# Interface chemistry of a minibinder for a bacterial DUF427 protein

The surface covered by the binder lay across several strands of a bacterial DUF427 domain-containing protein and the loops beside them. The strands presented aliphatic side chains next to aspartates, while the loops added arginines, an asparagine and a tyrosine. The binder was a helical miniprotein of 72 residues.

Target sequence: MSEAPVPSGYQQRPDYRVDLLARTNVMTATLESRRLASSDACLVVDEQDHGLVVYFPRDSVDLTQLEAVDLHTVCPFKGEASYWTVPGGDRPWIAWTYPHPHPPVARLAGYIAFDQSVVAVTIGAGRYTGVRS

Starting binder sequence: SKEKEKIKKEFKKAMEKALGDEEKEQKVLAKIQSDIANAKTEEMHLFLRDLFFELDDMIIEYGKEQAAKANQ

Backbone model:
Amino acid sequence: MSEAPVPSGYQQRPDYRVDLLARTNVMTATLESRRLASSDACLVVDEQDHGLVVYFPRDSVDLTQLEAVDLHTVCPFKGEASYWTVPGGDRPWIAWTYPHPHPPVARLAGYIAFDQSVVAVTIGAGRYTGVRS
Amino acid sequence: SKEKEKIKKEFKKAMEKALGDEEKEQKVLAKIQSDIANAKTEEMHLFLRDLFFELDDMIIEYGKEQAAKANQ
């Protein structure tokens, strides 16, 4: 399998946008009534043709509520993703990480994102359930 | 541009009036989230995205100011 450090996606799409916005707003991730994460050091990722996705520092995520899934996918722009799901649920995954992101998005290392269609994400006192596209 | 500055002033004015009222604050945030979703250009999307976070920061700073007053 080809190693992710070759930026082939960016060579074919040099103008492809992936913005990483470091935020100090306190953000939380909640599944139903269960708090999965809380941090004031999140990265908001605004990827071309996608909605905003909040990435939480790994140490701010309660991984005891999640179980790792033997699923690995490759994004041409972010690298290989690893996944978690909720124990005992029917979802194949609910969270992901890029342990070895491609160089343009290297800051994603050590962060975890959630499926915002089911996990409620808040910003500060507000609720940000996401423009996710 | 003048159009972007007008939009920014209108949203900021609306949020200033809303500060301290959670329901009104959330209505302002919901409106700009809708505008982000309906943005017709990448340029407008990026502008509105940045403005959304400025508005949420206003809520956070207002809360800090109110907490400081309560401690006086």
């Amino acid at each position: 399998m080809s190693e992710a450090p070759v930026p082939s996606g960016y060579q074919q799409r040099p103008d492809y946008r992936v913005d990483l916005l470091a935020r100090t707003n306190v953000m939380t991730a909640t599944l139903e009534s269960r708090r999965l994460a809380s941090s004031d050091a999140c990265l908001v990722v605004d990827e071309q043709d996608h909605g905003l996705v909040v990435y939480f520092p790994r140490d701010s995520v309660d991984l005891t509520q999640l179980e790792a899934v033997d699923l690995h996918t490759v994004c041409p722009f972010k690298g290989e993703a690893s996944y978690w799901t909720v124990p005992g649920g029917d979802r194949p995954w609910i969270a992901w990480t890029y342990p070895h992101p491609h160089p343009p998005v290297a800051r994603l290392a050590g962060y975890i994102a959630f499926d915002q269609s089911v996990v409620a994400v808040t910003i500060g006192a507000g609720r940000y359930t996401g423009v996710r596209s | 541009s003048k159009e972007k500055e007008k939009i920014k002033k209108e949203f900021k004015k609306a949020m200033e009036k809303a500060l301290g009222d959670e329901e009104k604050e959330q209505k302002v945030l919901a409106k700009i989230q809708s505008d982000i979703a309906n943005a017709k250009t990448e340029e407008m999307h990026l502008f509105l995205r940045d403005l959304f976070f400025e508005l949420d920061d206003m809520i956070i700073e207002y809360g800090k100011e109110q907490a400081a007053k309560a401690n006086q």

All structures and binding outcomes described here came from computation rather than experiment. Each variant was built on and compared with the current lead, initially the starting design, and its edits were carried forward only if it took the lead.

## Helix 3 and the target's strands

The first variant combined Phe52Val and Asp56Arg in binder helix 3. Phe52 had rested against target Ile123 and Tyr128, and Asp56 had hydrogen-bonded to target Asn25. In the prediction, the pair appeared highly detrimental to binding. The binder could no longer be placed reliably, so its new contacts were uncertain. Lost aromatic bulk, the charge reversal or both may have been responsible.

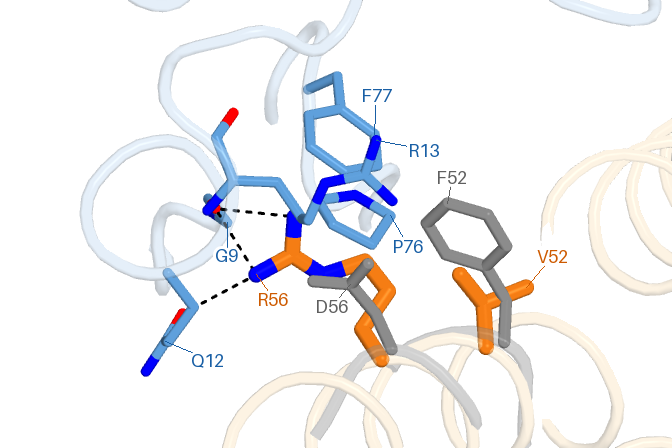
Phe52Val and Asp56Arg near target Gln12, Arg13 and Phe77, with the old binder overlaid on the new pose, old side chains in gray, new ones in orange and target residues in blue. In every panel, a dashed line is a polar contact in that particular model; the description keeps to bonds found in a majority of the models.

His45Arg replaced a helix 3 histidine that lay against target Asp46 and hydrogen-bonded to it. The likely effect, as computed, was weaker binding. Arg45 formed a salt bridge with the same aspartate but also approached target Arg17, and repulsion between the arginines may have outweighed the new attraction.

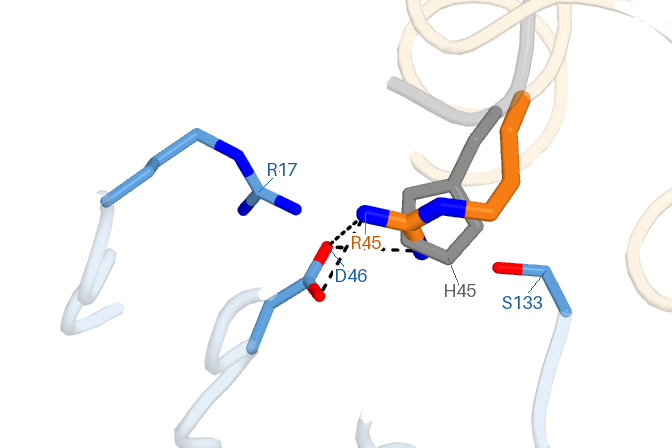
His45Arg with target Arg17, Asp46 and Ser133.

## Helix 2 and the far end of helix 3

Ala37Lys in helix 2 was paired with Gly63Asp in helix 3. Neither original residue had a consistent target contact. Once the edits were introduced, the modelled interaction strengthened, and this variant became the current lead. Asp63 formed a salt bridge with target Arg127 and lay against target Tyr128, while Lys37 found no stable partner. The binder also shifted, bringing its Glu22 against target Arg127 and separating its Gln33 and Phe52 from target Tyr128. An acid plausibly suited this arginine-bearing loop, although neither edit was tested alone.

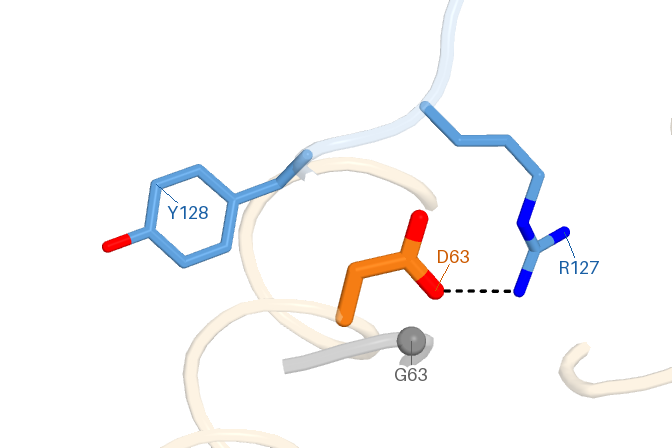
Gly63Asp with target Arg127 and Tyr128.

Gln33Met in helix 2 came with Asn71His near the binder's C terminus. Gln33 had hydrogen-bonded to the backbone of target Ile123, whereas Asn71 had no regular partner. According to the prediction, this variant bound about as well as the current lead, and it was set aside. Met33 settled against target Leu52, and His71 grazed target Thr129. Either both edits mattered little or their effects cancelled.

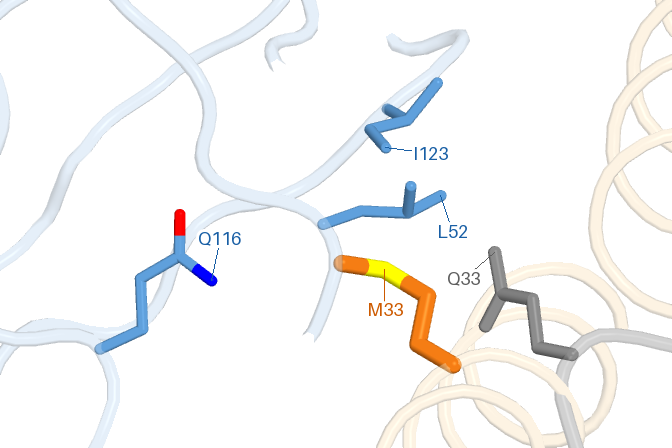
Gln33Met with target Leu52, Gln116 and Ile123.

Lys64Leu changed a helix 3 lysine that had only brushed target Tyr128. The edit appeared detrimental to predicted binding. Leu64 made no lasting contact. Elsewhere, binder Glu22 left target Arg127, and binder Gln26 gained a hydrogen bond to the backbone of target Ala125. These rearrangements did not clearly explain the loss.

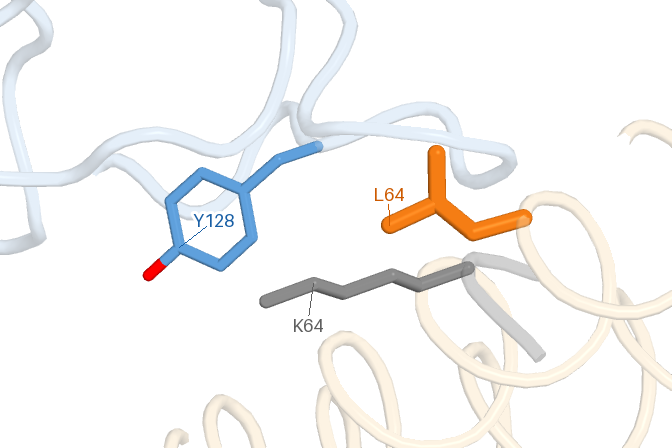
Lys64Leu with target Tyr128.

Gln33Met was then made alone, again removing the hydrogen bond to the backbone of target Ile123. Its expected effect was stronger binding, and the variant became the current lead. Binder Met33 and Ile36 both met target Leu52, while binder Gln26 lay against target Thr122 and took over the backbone hydrogen bond. Methionine probably added nonpolar contact without leaving that backbone unpaired. By comparison, Asn71His seemed to have masked this benefit earlier.

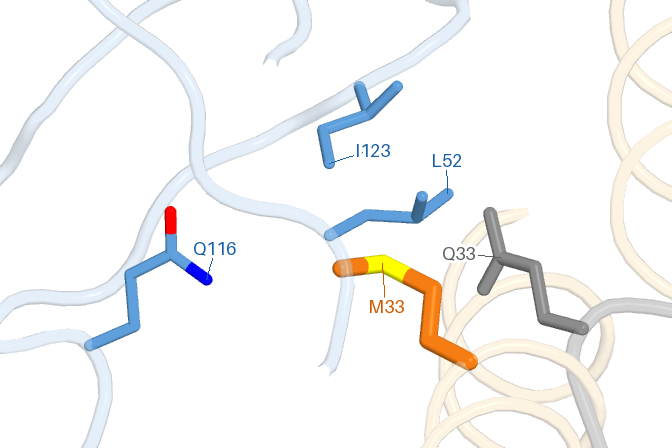
Gln33Met beside target Leu52, Gln116 and Ile123.

Asp63Glu lengthened a helix 3 acid that, in the current lead, formed a salt bridge with target Arg132. With this edit in place, the computed interaction weakened. Glu63 leaned on target Tyr128 without forming the bridge, and binder Ala67 lost contact with that tyrosine. Because the charge was unchanged, the placement of the carboxylate was probably what mattered.

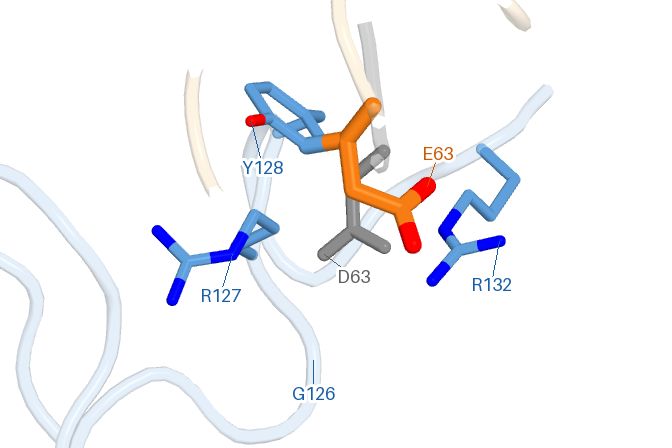
Asp63Glu with target Arg127, Tyr128 and Arg132.

## The middle of helix 3

Leu46Glu put an acid where the binder's leucine had made glancing contact with target Arg17 and Asp46. The variant was predicted to bind far worse than the current lead. Glu46 formed a salt bridge with target Arg17 but sat close to target Asp19, and binder Gln26 and Ile36 lost their contacts on the strands. Crowding negative charges together may have cost more than the bridge returned.

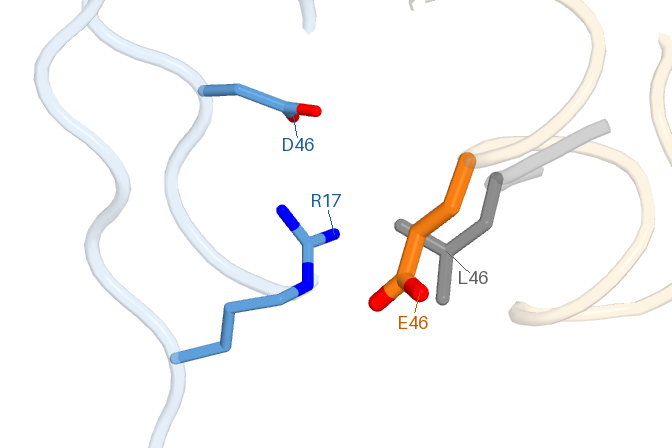
Leu46Glu with target Arg17 and Asp46.

Phe53Leu exchanged a binder ring that had rested on target Leu21, Arg23 and Val44 for a smaller, branched side chain. The edit appeared beneficial to modelled binding, and this variant became the current lead. Leu53 kept target Leu21 and Arg23 but no longer reached Val44, while binder Gln26 gained packing against target Ile123. Less bulk may have let the helices seat more comfortably, though the contacts only partly explained the gain.

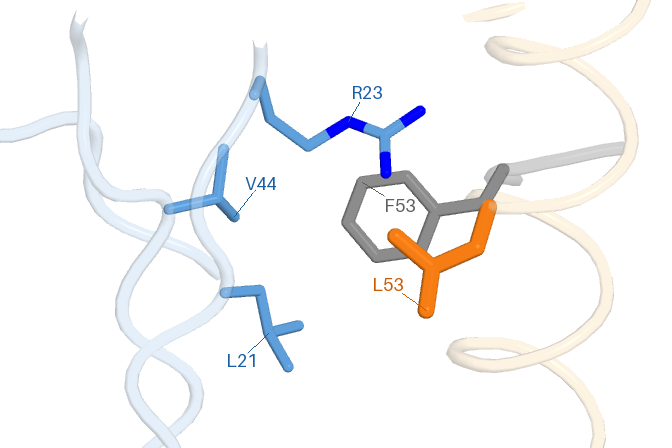
Phe53Leu with target Leu21, Arg23 and Val44.

## The rim and the binder's outer surface

Lys27Ile altered a helix 2 residue with no persistent target contact. Its computed effect was that binding became neither appreciably stronger nor weaker, and it was not kept. The isoleucine likewise found no partner, which probably explained the indifference.

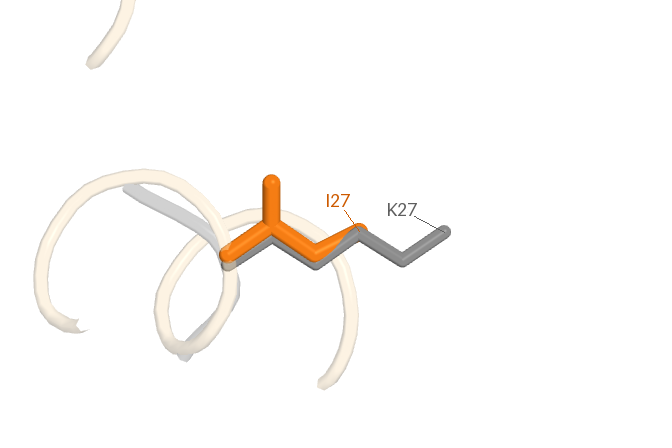
Lys27Ile, with no target residue near enough to be drawn.

Ile60Trp enlarged a helix 3 residue that had lain against target Asn25. Once it was introduced, the predicted interaction weakened. Trp60 retained that contact and also reached target Tyr128 and Arg132, but binder Gln26 lost its packing on target Ile123. The bulky indole may have gained local contact at the expense of the fit elsewhere.

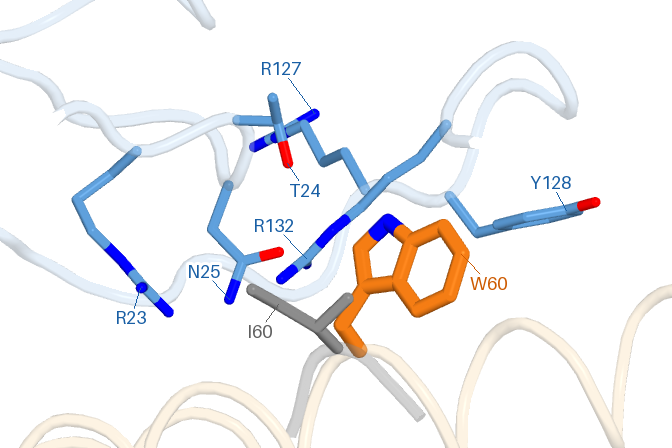
Ile60Trp with target Arg23, Asn25, Tyr128 and Arg132.

Asp21Asn, in a binder loop, was combined with Lys27Ile. Neither original residue had engaged the target consistently. According to the prediction, the variant bound much like the current lead, which was retained. The new residues also stayed out of the interface, suggesting that this pair of charges was dispensable.

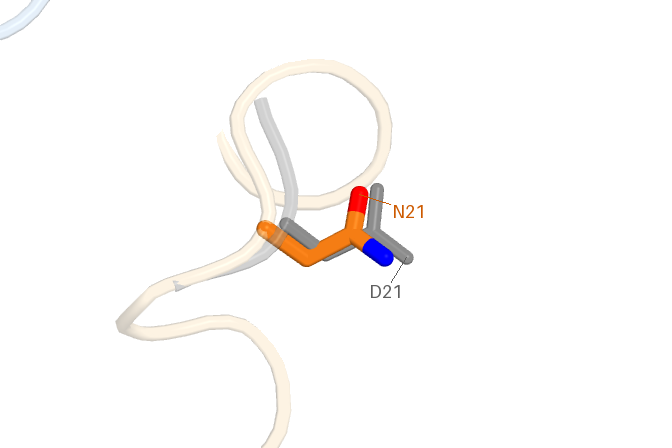
Asp21Asn, with no target residue within drawing range.

Lys12Leu replaced a helix 1 lysine that had no regular contact with the target. It appeared inconsequential for predicted binding and was not adopted. Leu12 also lacked a partner, so its nonpolar surface presumably had nothing on the target to cover.

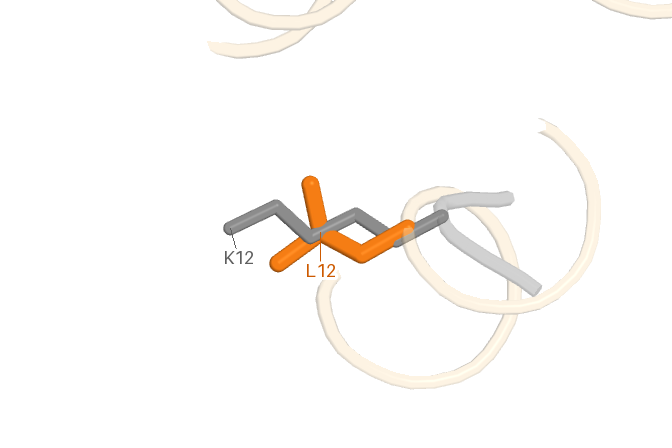
Lys12Leu, with no target residue close enough to show.

Ala67Trp enlarged a residue late in helix 3 that had touched target Tyr128. Binding was expected to stay about the same, and the current lead stood. Trp67 met the same tyrosine without gaining another steady contact, suggesting that this position had room for bulk but little use for it.

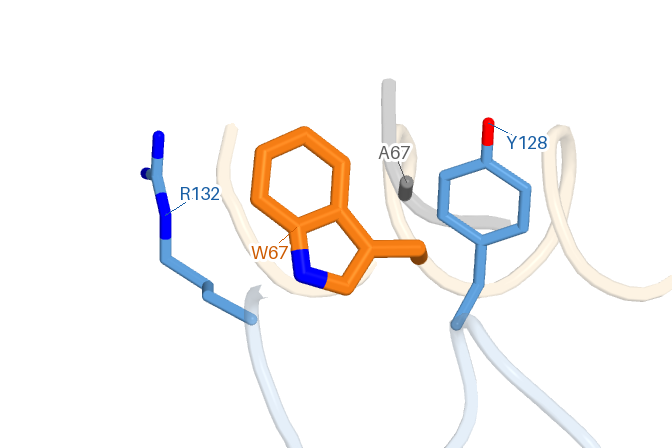
Ala67Trp with target Tyr128 and Arg132.

## The acidic and aliphatic patches on the strands

Arg49Tyr removed a helix 3 arginine that had formed salt bridges with target Asp19 and Asp46 and lain along target Leu21, despite the nearby positive charge of target Arg17. With tyrosine in its place, the modelled interaction weakened sharply. No reliable binding arrangement emerged. A neutral ring probably could not replace a long, positive side chain spanning the aspartates.

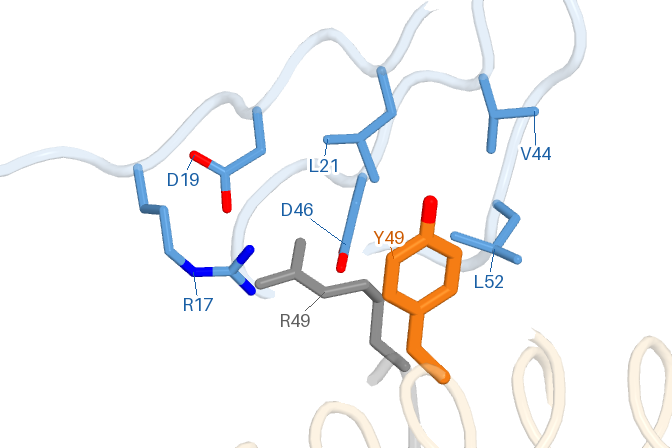
Arg49Tyr with target Arg17, Asp19, Leu21 and Asp46.

Phe52Ser removed the helix 3 ring that now covered target Leu52 and Ile123. The variant was predicted to bind far worse than the current lead. Ser52 made no stable contact, the binder shifted, and its Gln26 lost hold of target Thr122 and Ile123. Serine was probably too small and polar for this patch. A need for bulk would also fit the earlier Phe52Val result, although that edit had been accompanied by Asp56Arg.

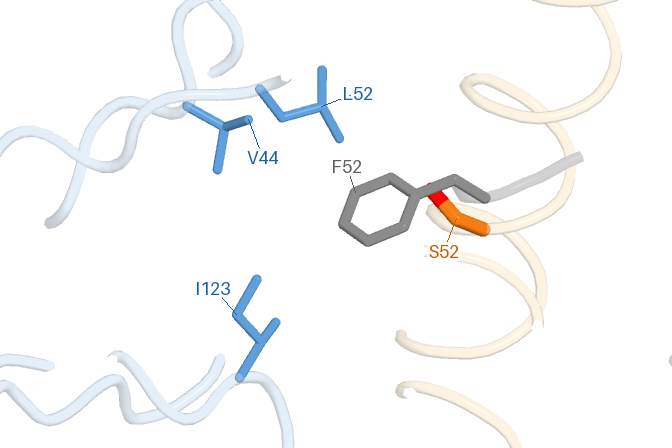
Phe52Ser with target Val44, Leu52 and Ile123.

Lys27Ile was next combined with Ile36Val, both in helix 2. Lys27 had no steady partner, while Ile36 had rested on target Leu52. The pair appeared to make little difference to computed binding and was not carried forward. Ile27 remained uninvolved, Val36 still reached the leucine, and binder Phe52 gained contact with target Val44. The shorter side chain seemed sufficient to preserve the packing.

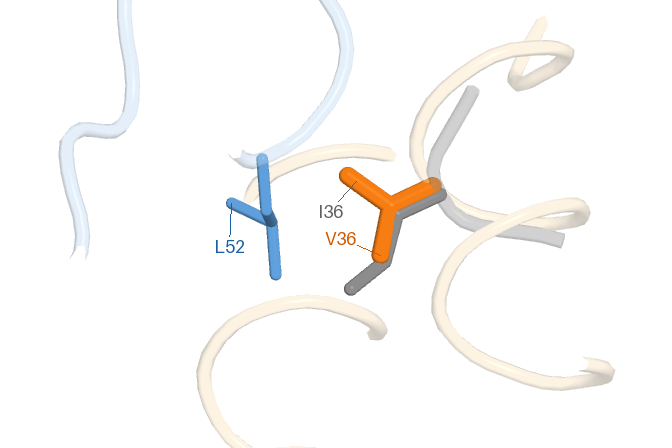
Ile36Val with target Leu52.

His45Tyr placed a larger ring in helix 3, where histidine had packed against and hydrogen-bonded to target Asp46. The predicted effect was much weaker binding. Tyr45 preserved both kinds of contact, but the binder moved, and its Gln26 left target Thr122 and Ile123 for Gly126. Together with His45Arg, this suggested that a longer side chain could reach the aspartate yet still fit the site poorly.

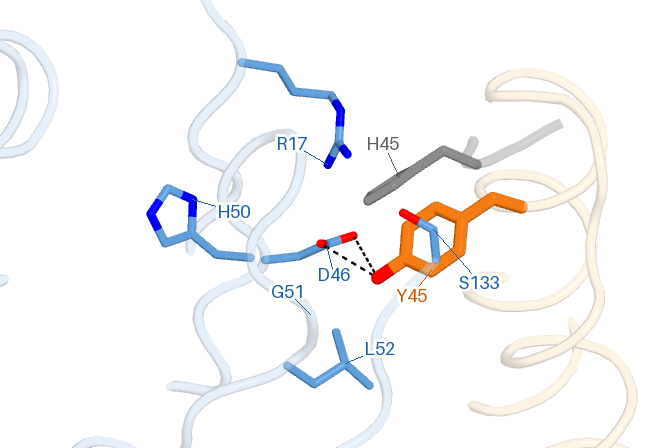
His45Tyr with target Arg17, Asp46, His50 and Leu52.

## The interface as a whole

The best design overall was the Phe53Leu variant, which also carried Gln33Met, Ala37Lys and Gly63Asp. It was predicted to bind far better than the starting design, and its interface was modelled with confidence.

Final binder sequence: SKEKEKIKKEFKKAMEKALGDEEKEQKVLAKIMSDIKNAKTEEMHLFLRDLFLELDDMIIEYDKEQAAKANQ

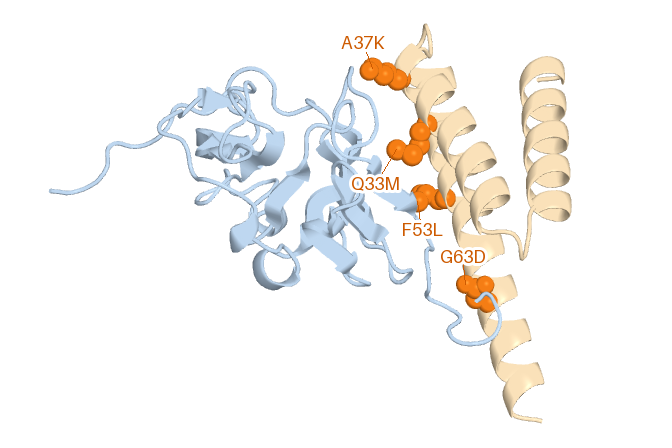
The final complex, with the target in pale blue, the binder in pale orange and side chains that differ from the start as orange spheres.

The predictions favored a binder whose helix 3 matched the acidic and aliphatic patches on the target's strands. This meant arginine at binder position 49 for target Asp19 and Asp46, a compact histidine at 45 for target Asp46, and a large hydrophobic side chain at 52 over target Leu52 and Ile123. At binder position 53, leucine was preferred to phenylalanine. On helix 2, methionine at 33 and an aliphatic residue at 36 covered target Leu52. The hydrogen bond from binder Gln26 to the backbone of target Ile123 disappeared in several strongly disfavored variants, although that glutamine was never edited itself.

Toward the loops, the favored design met target arginines with acids: binder Glu42 paired with Arg17, binder Asp56 and Asp57 with Arg23, and binder Glu25 and Asp63 with Arg132. Of these, only position 63 was edited alone, and there aspartate was preferred to glutamate.

The predictions argued against shrinking binder residue 52, lengthening 45, or placing tyrosine at 49, glutamate at 46, tryptophan at 60 or leucine at 64. The edits tried at binder positions 12, 21, 27 and 67 offered little. Overall, a new salt bridge or a larger side chain did not improve predicted binding when it brought like charges together or disturbed the fit along the strands.